# Tuning a minibinder against a Bacillaceae Asp23/Gls24 protein

A methionine at the end of a helix offered its flexible, greasy side chain to the binder. It belonged to the target, an Asp23/Gls24 family envelope stress response protein from Bacillaceae.

Target sequence: MKVAVRLKKRSDVASLTLITITMMCLHEHEEIVLPDTSIDILFERNECCTIFLKMTMKYGADILNVCERLQKHIKEEIETMTNFTVDHVNITVQNVVYRKNA

Starting minibinder, 81 residues: NFFLIQFFYLLEEMFEKLLEEEEEEFTSEELMKIQQEAVIEFKEVLKEIKEKAGEEEREKIEKEINFLDRMEKFFEEFLSN

Structure prediction before any mutation:
Amino acid sequence: MKVAVRLKKRSDVASLTLITITMMCLHEHEEIVLPDTSIDILFERNECCTIFLKMTMKYGADILNVCERLQKHIKEEIETMTNFTVDHVNITVQNVVYRKNA
Amino acid sequence: NFFLIQFFYLLEEMFEKLLEEEEEEFTSEELMKIQQEAVIEFKEVLKEIKEKAGEEEREKIEKEINFLDRMEKFFEEFLSN
């Protein structure tokens, strides 16, 4: 897993919660190669955040459809389960790999 | 989602206290294991509250328990790899 969380400051603790929920959302989408995922959180004023995802998808996935579903899913989960408002979920698809359906 | 919001606040306070006491970095695996243990414990608390709640409240609490089930499953898979 490429997602690493280090707790050194109180802002790092808030990152942990948001990263965990984001990873849970990603985990529930089989089109995503989760171990290659990178998650960064930009904290803004008044419990507002922007999430930056860099990820790999499986070959044959409908990239735009998957990204739209992920953006909606992540935003809804975070806003429902926490007091944070998600301004943007920015997705970069770094790679597409061939995988047999498991 | 009143209970889940309170759960996340308590979890964050716990981690803040741990950072004050240790001064060292935690690995991702350590963080996920601590969260998993907290989820398991909190889920049991919610099950007890659900048993004493009225019908409408039970349905709302069940949704929160389902989210905790998703968290527990995620942590189990994360830690087994």
């Amino acid at each position: 897993m490429k997602v690493a969380v280090r707790l050194k400051k109180r802002s790092d603790v808030a990152s942990l919660t948001l990263i965990t929920i984001t990873m849970m959302c990603l985990h529930e989408h089989e089109e995503i190669v989760l171990p290659d995922t990178s998650i960064d959180i930009l904290f803004e004023r008044n419990e507002c955040c922007t999430i930056f995802l860099k990820m790999t998808m499986k070959y044959g996935a409908d990239i735009l459809n998957v990204c739209e579903r992920l953006q909606k899913h992540i935003k809804e989960e975070i806003e429902t389960m926490t007091n944070f408002t998600v301004d943007h979920v920015n997705i970069t698809v770094q790679n597409v790999v061939y995988r047999k359906n498991a | 989602n009143f209970f889940l919001i309170q759960f996340f606040y308590l979890l964050e306070e716990m981690f803040e206290k741990l950072l004050e006491e240790e001064e060292e970095e935690f690995t991702s695996e350590e963080l996920m294991k601590i969260q998993q243990e907290a989820v398991i414990e909190f889920k049991e608390v919610l099950k007890e509250i659900k048993e004493k709640a009225g019908e409408e409240e039970r349905e709302k609490i069940e949704k929160e328990i389902n989210f905790l089930d998703r968290m527990e499953k995620f942590f189990e898979e994360f830690l087994s790899n």

Every structure and binding outcome here was computed, so each is a plausible guess rather than a measurement.

That methionine, target M81, met binder N1, L4 and F67. The binder's first helix also lay against target V13, T17 and I21, its second against L16, T20 and M23, and its third against T20, M23, M24 and H27. Each trial mutated the current lead, initially the starting design, and mutations were carried forward only when predicted binding improved.

## Trial 1: L4->M, F8->L, E16->Q and F67->Q

Binder L4 touched target M81, F8 touched T17 and I21, E16 touched R10, and F67 touched M24 and M81. In predicted binding, this variant versus the current lead ended with the advantage to the lead.

Binder M4 and Q67 still reached target M81, but L8 lost I21, Q67 lost M24, and Q16 only grazed R10. Removing two aromatic rings probably thinned the hydrophobic packing, although no single mutation could be blamed.

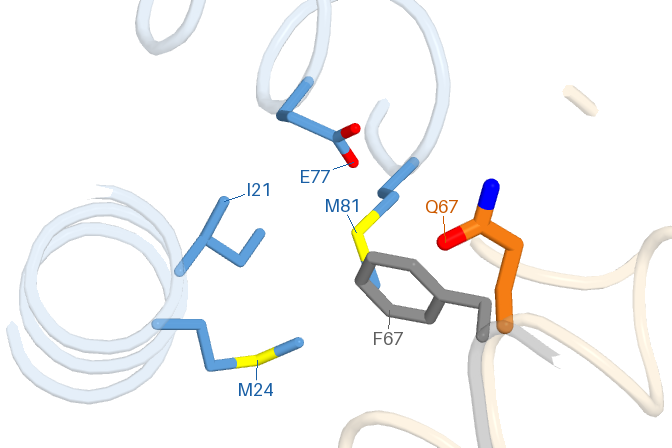
F67->Q is shown with the old side chain in gray, the new one in orange, and target I21, M24, E77 and M81 in blue. In every panel, a dashed line is a polar contact in that particular model; a bond that most other predictions lack is treated as absent in the text.

## Trial 2: I5->V

Binder I5, in the first helix, rested against target T82. Against the target, the I5->V variant was predicted to perform on par with the current lead, so it was not adopted.

Valine kept the contact. Both side chains are branched and nonpolar, and isoleucine's extra carbon apparently added little.

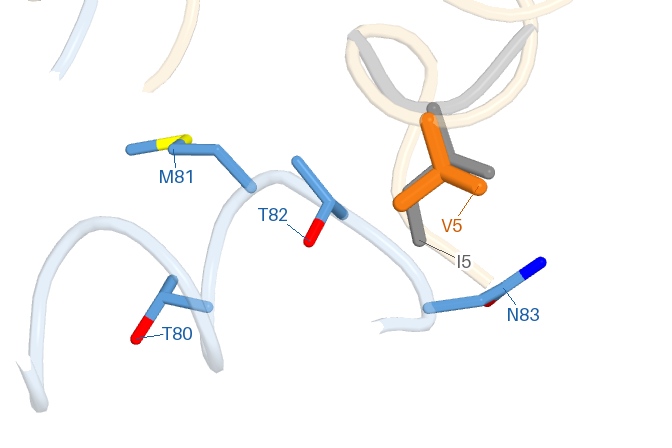
I5->V is shown with target T80, M81, T82 and N83.

## Trial 3: M32->L

Binder M32, in the second helix, lay against target M23. Benchmarked against the current lead, the M32->L variant ranked about equally for predicted binding, and methionine stayed.

Leucine only brushed target T20 and M23, while binder Q35, R70 and F78 gained packing with target T20, M24 and L34, respectively. These gains may have offset the looser local fit.

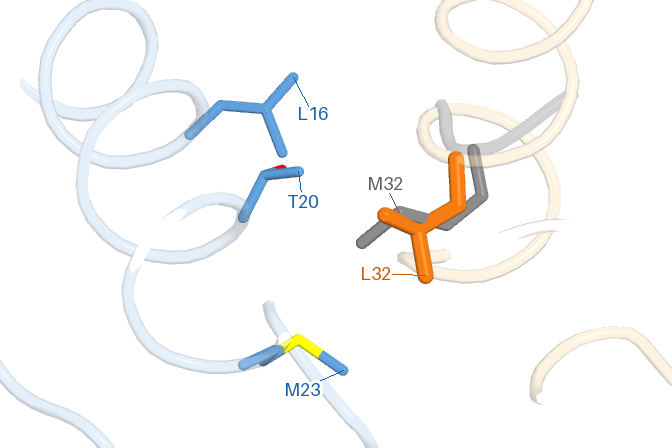
M32->L is shown with target L16, T20 and M23.

## Trial 4: N1->D, S28->I, M32->E and F74->M

Binder N1 hydrogen-bonded to the target backbone at T80, as S28 did at V3 and V5. Binder M32 touched target M23, and F74 covered M23, M24 and H27. When these mutations were modeled, the complex was strongly destabilized.

The variant could not be placed reliably, leaving its contacts unknown. Losing serine's hydroxyl, putting a charge beside a methionine and removing a broad ring were all plausible costs.

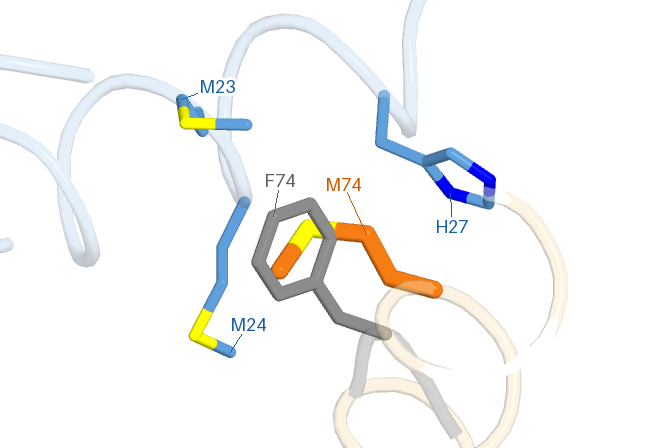
F74->M is shown with target M23, M24 and H27.

## Trial 5: F67->M

Binder F67, in the third helix, spanned target M24 and M81. It seemed that F67->M, placed in the current lead, was inconsequential for predicted binding, so phenylalanine remained.

Methionine merely grazed target E77, and a salt bridge appeared elsewhere, between binder E29 and target K2. That bridge may have compensated, but the contacts did not clearly explain the tie.

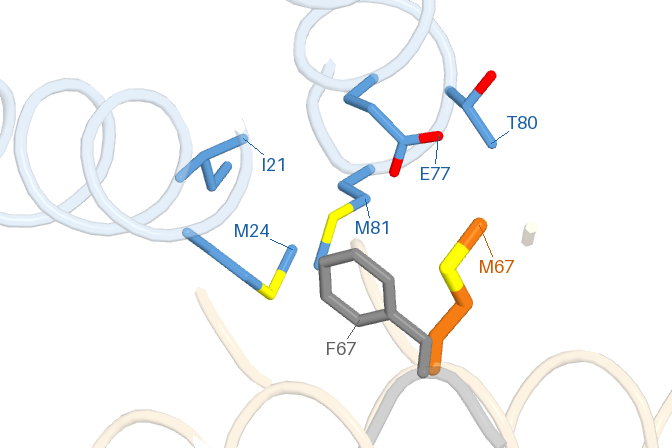
F67->M is shown with target I21, M24, E77, T80 and M81.

## Trial 6: T27->V

Binder T27, in the loop before the second helix, lightly touched target V5. Setting T27->V against the current lead gave the predicted binding advantage to the lead.

Valine made no lasting target contact, and binder F15 lost target L7. Valine resembles threonine in shape but lacks its hydroxyl, which may have helped organize the loop or cap the helix.

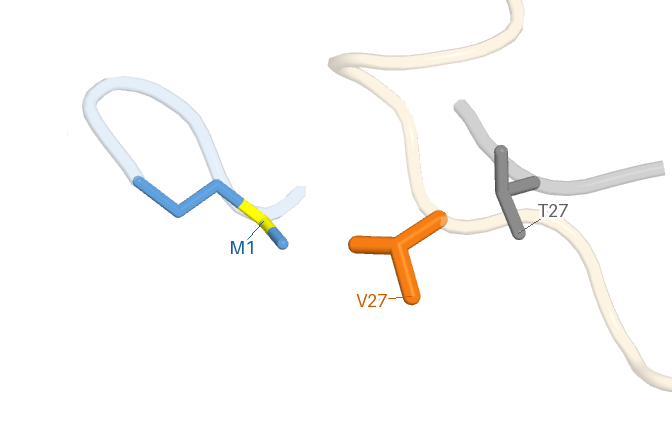
T27->V is shown with target M1.

## Trial 7: E24->K

Binder E24, in the same loop, scarcely reached target L7. Against the target, the E24->K variant was predicted to perform better than the current lead, and it took over.

Lysine's contact with L7 was just as faint, so direct packing did not explain the gain. Reversing a charge may have eased repulsion within this glutamate-rich stretch of the binder.

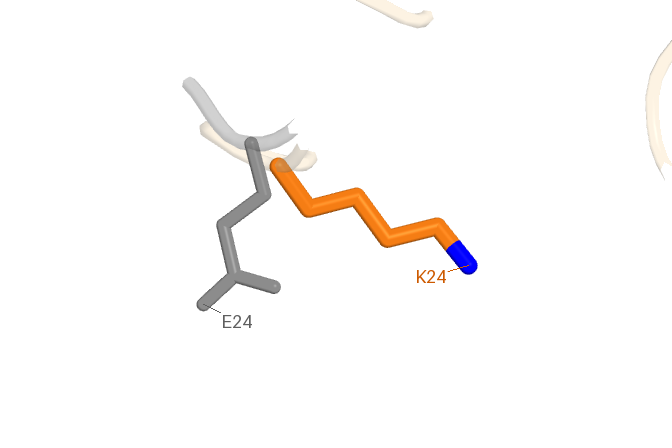
E24->K is shown with no target residue near enough to draw.

## Trial 8: N1->M, Y9->F, L31->N and F74->L

Binder N1 engaged target T80 and M81, and Y9 hydrogen-bonded to N83. Binder L31 nestled among target V5, L7 and L16, while F74 covered M23, M24 and H27. Benchmarked against the current lead, the variant ranked far lower for predicted binding.

No dependable arrangement of the complex emerged. A polar asparagine among nonpolar neighbors was one likely liability, but its effect could not be separated from those of the lost ring and hydrogen-bonding groups.

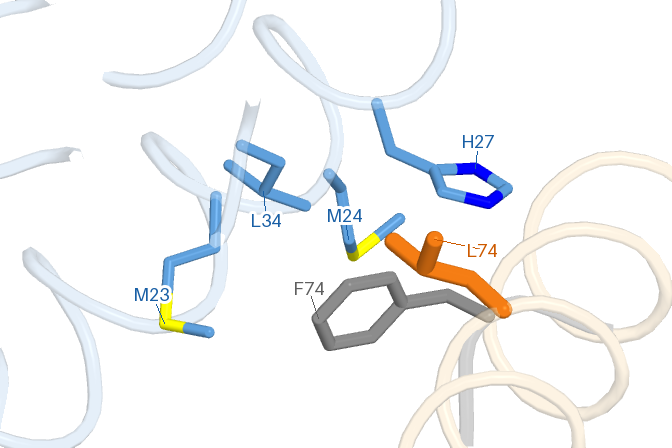
F74->L is shown with target M23, M24, H27 and L34, with the variant laid onto the earlier design's pose.

## Trial 9: Y9->S

Binder Y9, in the first helix, formed a hydrogen bond with target N83. Placed in the current lead, Y9->S appeared to make little difference to predicted binding and was not kept.

Serine had no steady partner, but binder F26 and S28 gained backbone hydrogen bonds with target L7 and V5. Perhaps the tyrosine's bond was worth little, or these replaced it.

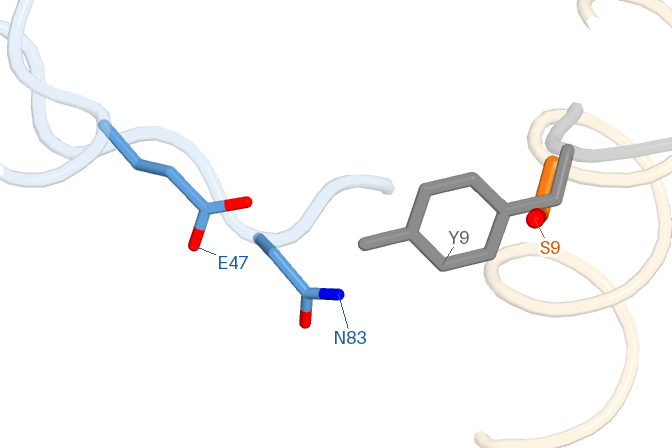
Y9->S is shown with target E47 and N83.

## Trial 10: F2->N, I5->K, Q35->E and F75->L

Binder F2 had no steady target contact, while I5 touched target T82, Q35 touched L16, and F75 touched T20. For this variant versus the current lead, the predicted advantage went to the variant, and all four mutations were carried forward.

The binder shifted. Its K5 lay along target M81, T82 and N83, E35 hydrogen-bonded to T20, L75 retained T20, and N2 remained free. Binder F67 also gained target I21, although Y9 and E12 lost hydrogen bonds. Lysine's long stem can pack against a surface, and a carboxylate suits a threonine hydroxyl. Either may have helped, but neither was introduced alone.

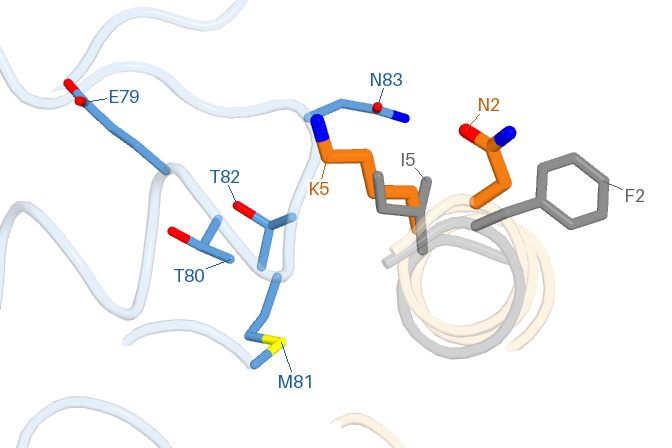
I5->K and F2->N are shown with target E79, T80, M81, T82 and N83.

## Trial 11: K5->L, Y9->N, E37->K and L75->I

Binder K5 contacted target M81, T82 and N83, and L75 contacted T20, while binder Y9 and E37 had no steady target partners. Against the target, the variant was predicted to perform worse than the current lead.

The pose moved, leaving binder L5, N9 and K37 without steady contacts and I75 only skimming target T20. Lost packing at positions 5 and 75 was a plausible, unconfirmed cause.

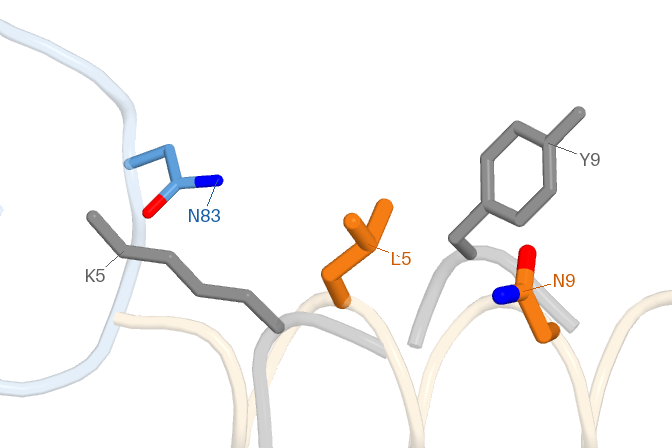
K5->L and Y9->N are shown with target N83, with the old binder laid onto the new pose.

## Trial 12: F78->M

Binder F78, late in the third helix, pressed against target M23. Benchmarked against the current lead, the F78->M variant ranked lower for computed binding.

Methionine touched target L34 instead, and the binder shifted, separating its K5 from target T82 and its F8 from M81. The rigid ring may have held this end in place better than a flexible chain could.

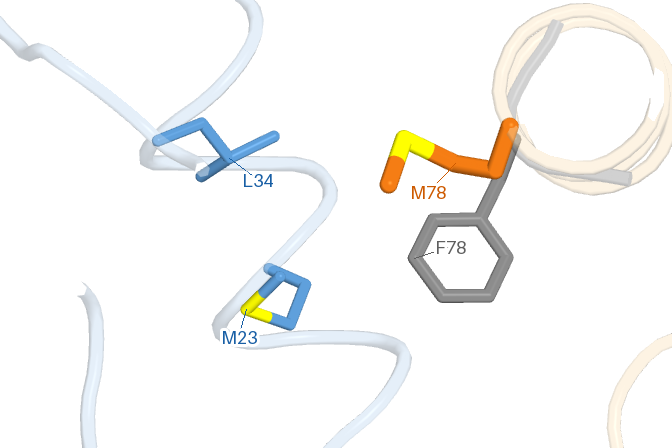
F78->M is shown with target M23 and L34.

## Trial 13: E35->H

Binder E35, in the second helix, both touched and hydrogen-bonded to target T20. When E35->H was modeled, the complex with the target was greatly destabilized.

Histidine still touched T20 but made no hydrogen bond, and binder R70 and L75 lost their packing with target M24 and T20. The stiff ring probably could not reproduce glutamate's bonding geometry and may have crowded its neighbors.

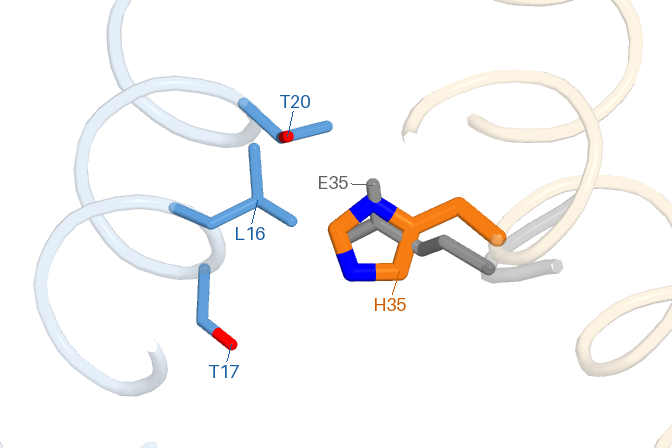
E35->H is shown with target L16, T17 and T20.

## Trial 14: F67->V

Binder F67 now reached target I21, M24 and M81. It seemed that F67->V, placed in the current lead, was unfavorable to predicted binding.

Valine retained only M81. Since methionine had been tolerated in an earlier lead, aromaticity may have mattered less than size, or than valine's poor suitability for a helix.

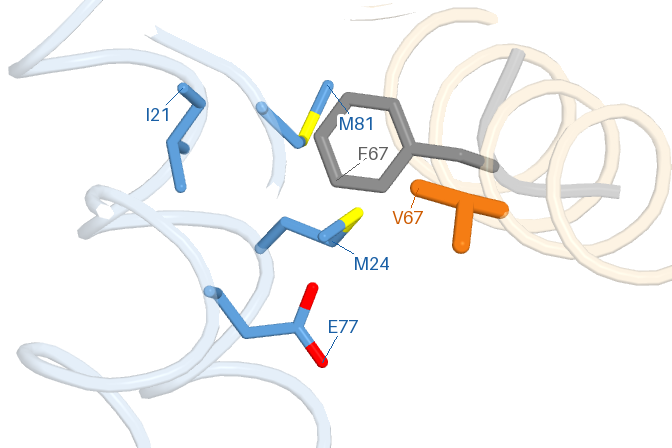
F67->V is shown with target I21, M24, E77 and M81.

## Trial 15: E35->S, F67->M, L75->N and E77->N

Binder E35 and L75 met target T20, F67 covered I21, M24 and M81, and the binder's E77 hydrogen-bonded to target H27. Between this variant and the current lead, the predicted advantage lay heavily with the lead.

The binder's placement became uncertain. Shorter side chains at positions 35 and 77 may have fallen short of their partners, and position 75 lost its hydrophobicity. The earlier tie made F67->M a weaker suspect, though its surroundings had changed.

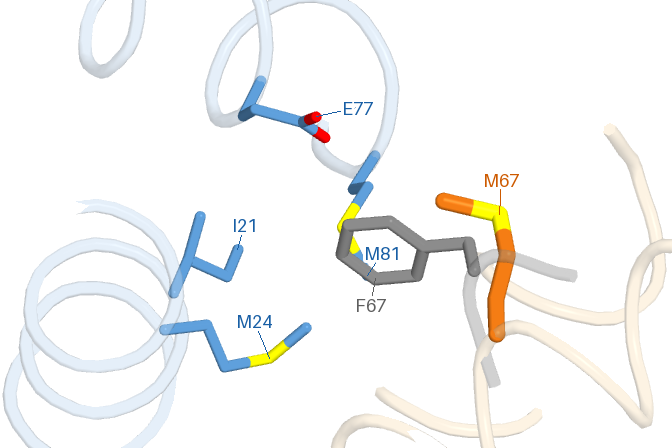
F67->M is shown with target I21, M24, E77 and M81.

## Trial 16: E12->Q

Binder E12, in the first helix, sat against target V13 and A14. Against the target, the E12->Q variant was predicted to outperform the current lead, and it replaced it.

Glutamine kept V13. Nearby, binder F7 gained target M81, while F8 traded M81 for T82 and F84. A neutral amide is generally easier to bury than a carboxylate, which may have let the helix settle against this nonpolar patch.

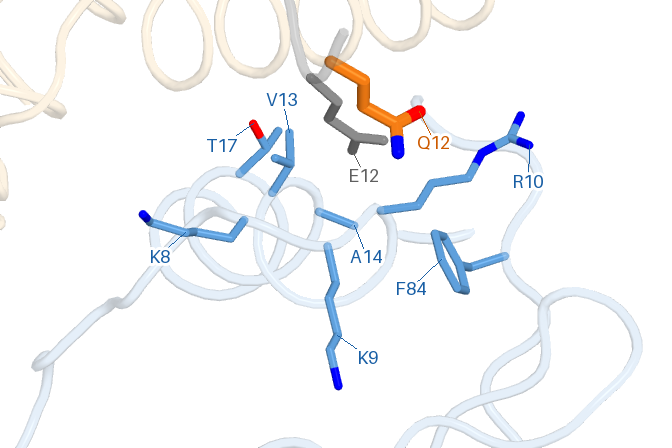
E12->Q is shown with target residues including R10, V13, A14, T17 and F84.

## Trial 17: L31->E

Binder L31, early in the second helix, was tucked against target L7 and L16. Benchmarked against the current lead, the L31->E variant ranked much lower for predicted binding.

Glutamate retained only L16, and the pose shifted, pulling binder L4 and F7 off target M81 and K5 off T82. Burying a charge between leucines was probably costly, consistent with the poor prediction for the variant containing L31->N.

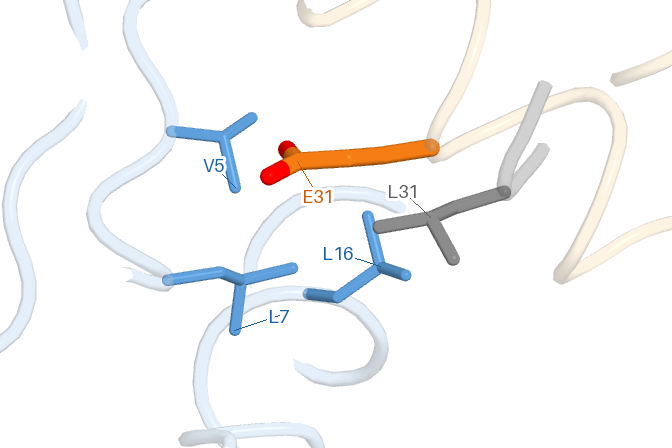
L31->E is shown with target V5, L7 and L16.

## Trial 18: E16->V, F74->L, L75->M and F78->M

Binder E16 grazed target R10 and V13, and F74 spread across T20, M23, M24 and H27. Binder L75 touched target T20, and F78 touched M23. Modeling these mutations together markedly destabilized the complex.

Binder V16 packed against target R10 and both methionines kept the old partners, but L74 lost T20. Farther away, binder F7 lost target M81, and F8 lost T82 and F84. F78->M had been unfavorable alone and likely contributed, though the others' shares remained unknown.

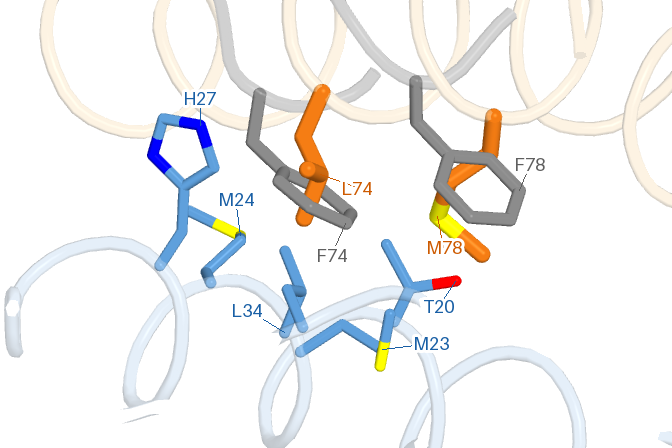
F74->L and F78->M are shown with target T20, M23, M24, H27 and L34.

## Trial 19: L4->F

Binder L4, early in the first helix, leaned on target M81. Placed in the current lead, L4->F appeared highly unfavorable to predicted binding.

The ring met target T17, T82 and F84 instead, and the binder moved, with K5, F7 and F8 losing target T82, M81 and T17, respectively. Phenylalanine was probably too bulky for leucine's place and found new contacts at its neighbors' expense.

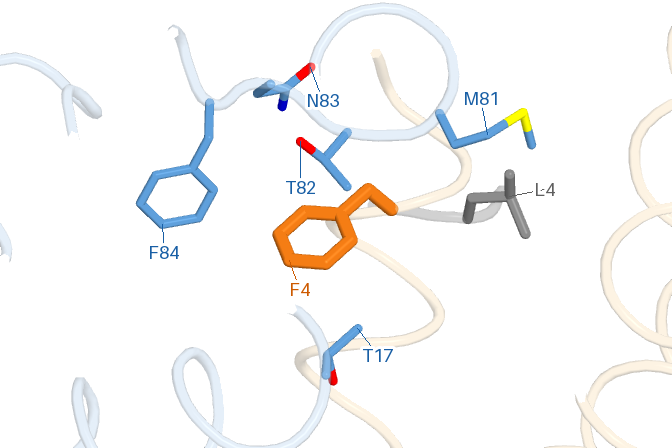
L4->F is shown with target T17, M81, T82, N83 and F84, with the old binder laid onto the new pose.

## The final design: F2->N, I5->K, E12->Q, E24->K, Q35->E and F75->L

The lead from trial 16 was the best overall. Its interface was modeled with confidence, and its predicted binding was far better than the starting design's.

Final sequence: NNFLKQFFYLLQEMFEKLLEEEEKEFTSEELMKIEQEAVIEFKEVLKEIKEKAGEEEREKIEKEINFLDRMEKFLEEFLSN

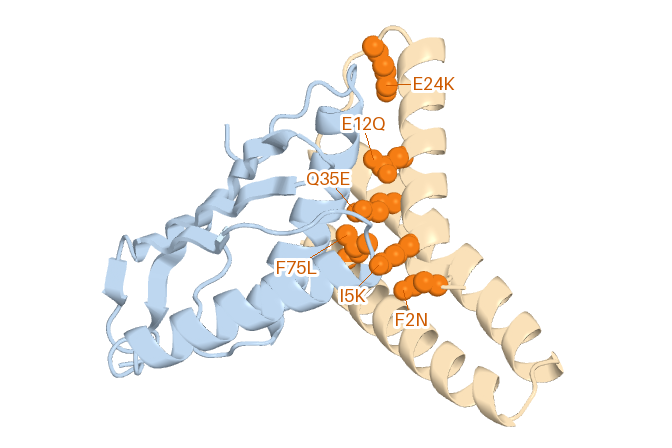
The whole final complex is shown with the target in pale blue, the binder in pale orange, and side chains that differ from the start as orange spheres.

## What this target wanted from a binder

The predictions favored a broad hydrophobic face with a well-placed polar contact. Binder L4, F7, F67 and M71 surrounded target M81, with leucine preferred over phenylalanine at position 4 and a large nonpolar side chain favored at 67. Binder F8 reached target A14, T17, T82 and F84, L31 covered L7 and L16, and the rings of F74 and F78 lay over M23.

Within that face, the models favored glutamate at binder position 35, finally hydrogen-bonded to target T17 and T20, and neutral glutamine at 12 beside target V13. Lysine was favored at binder position 24 despite minimal contact, and at 5 as part of a group. At the edge, binder R70 formed salt bridges with target E28 and E77, although their value went untested.

The predictions argued against a charge at binder position 31, histidine at 35, an aromatic ring at 4, valine at 27 or 67, methionine at 78, and removing several interface rings at once.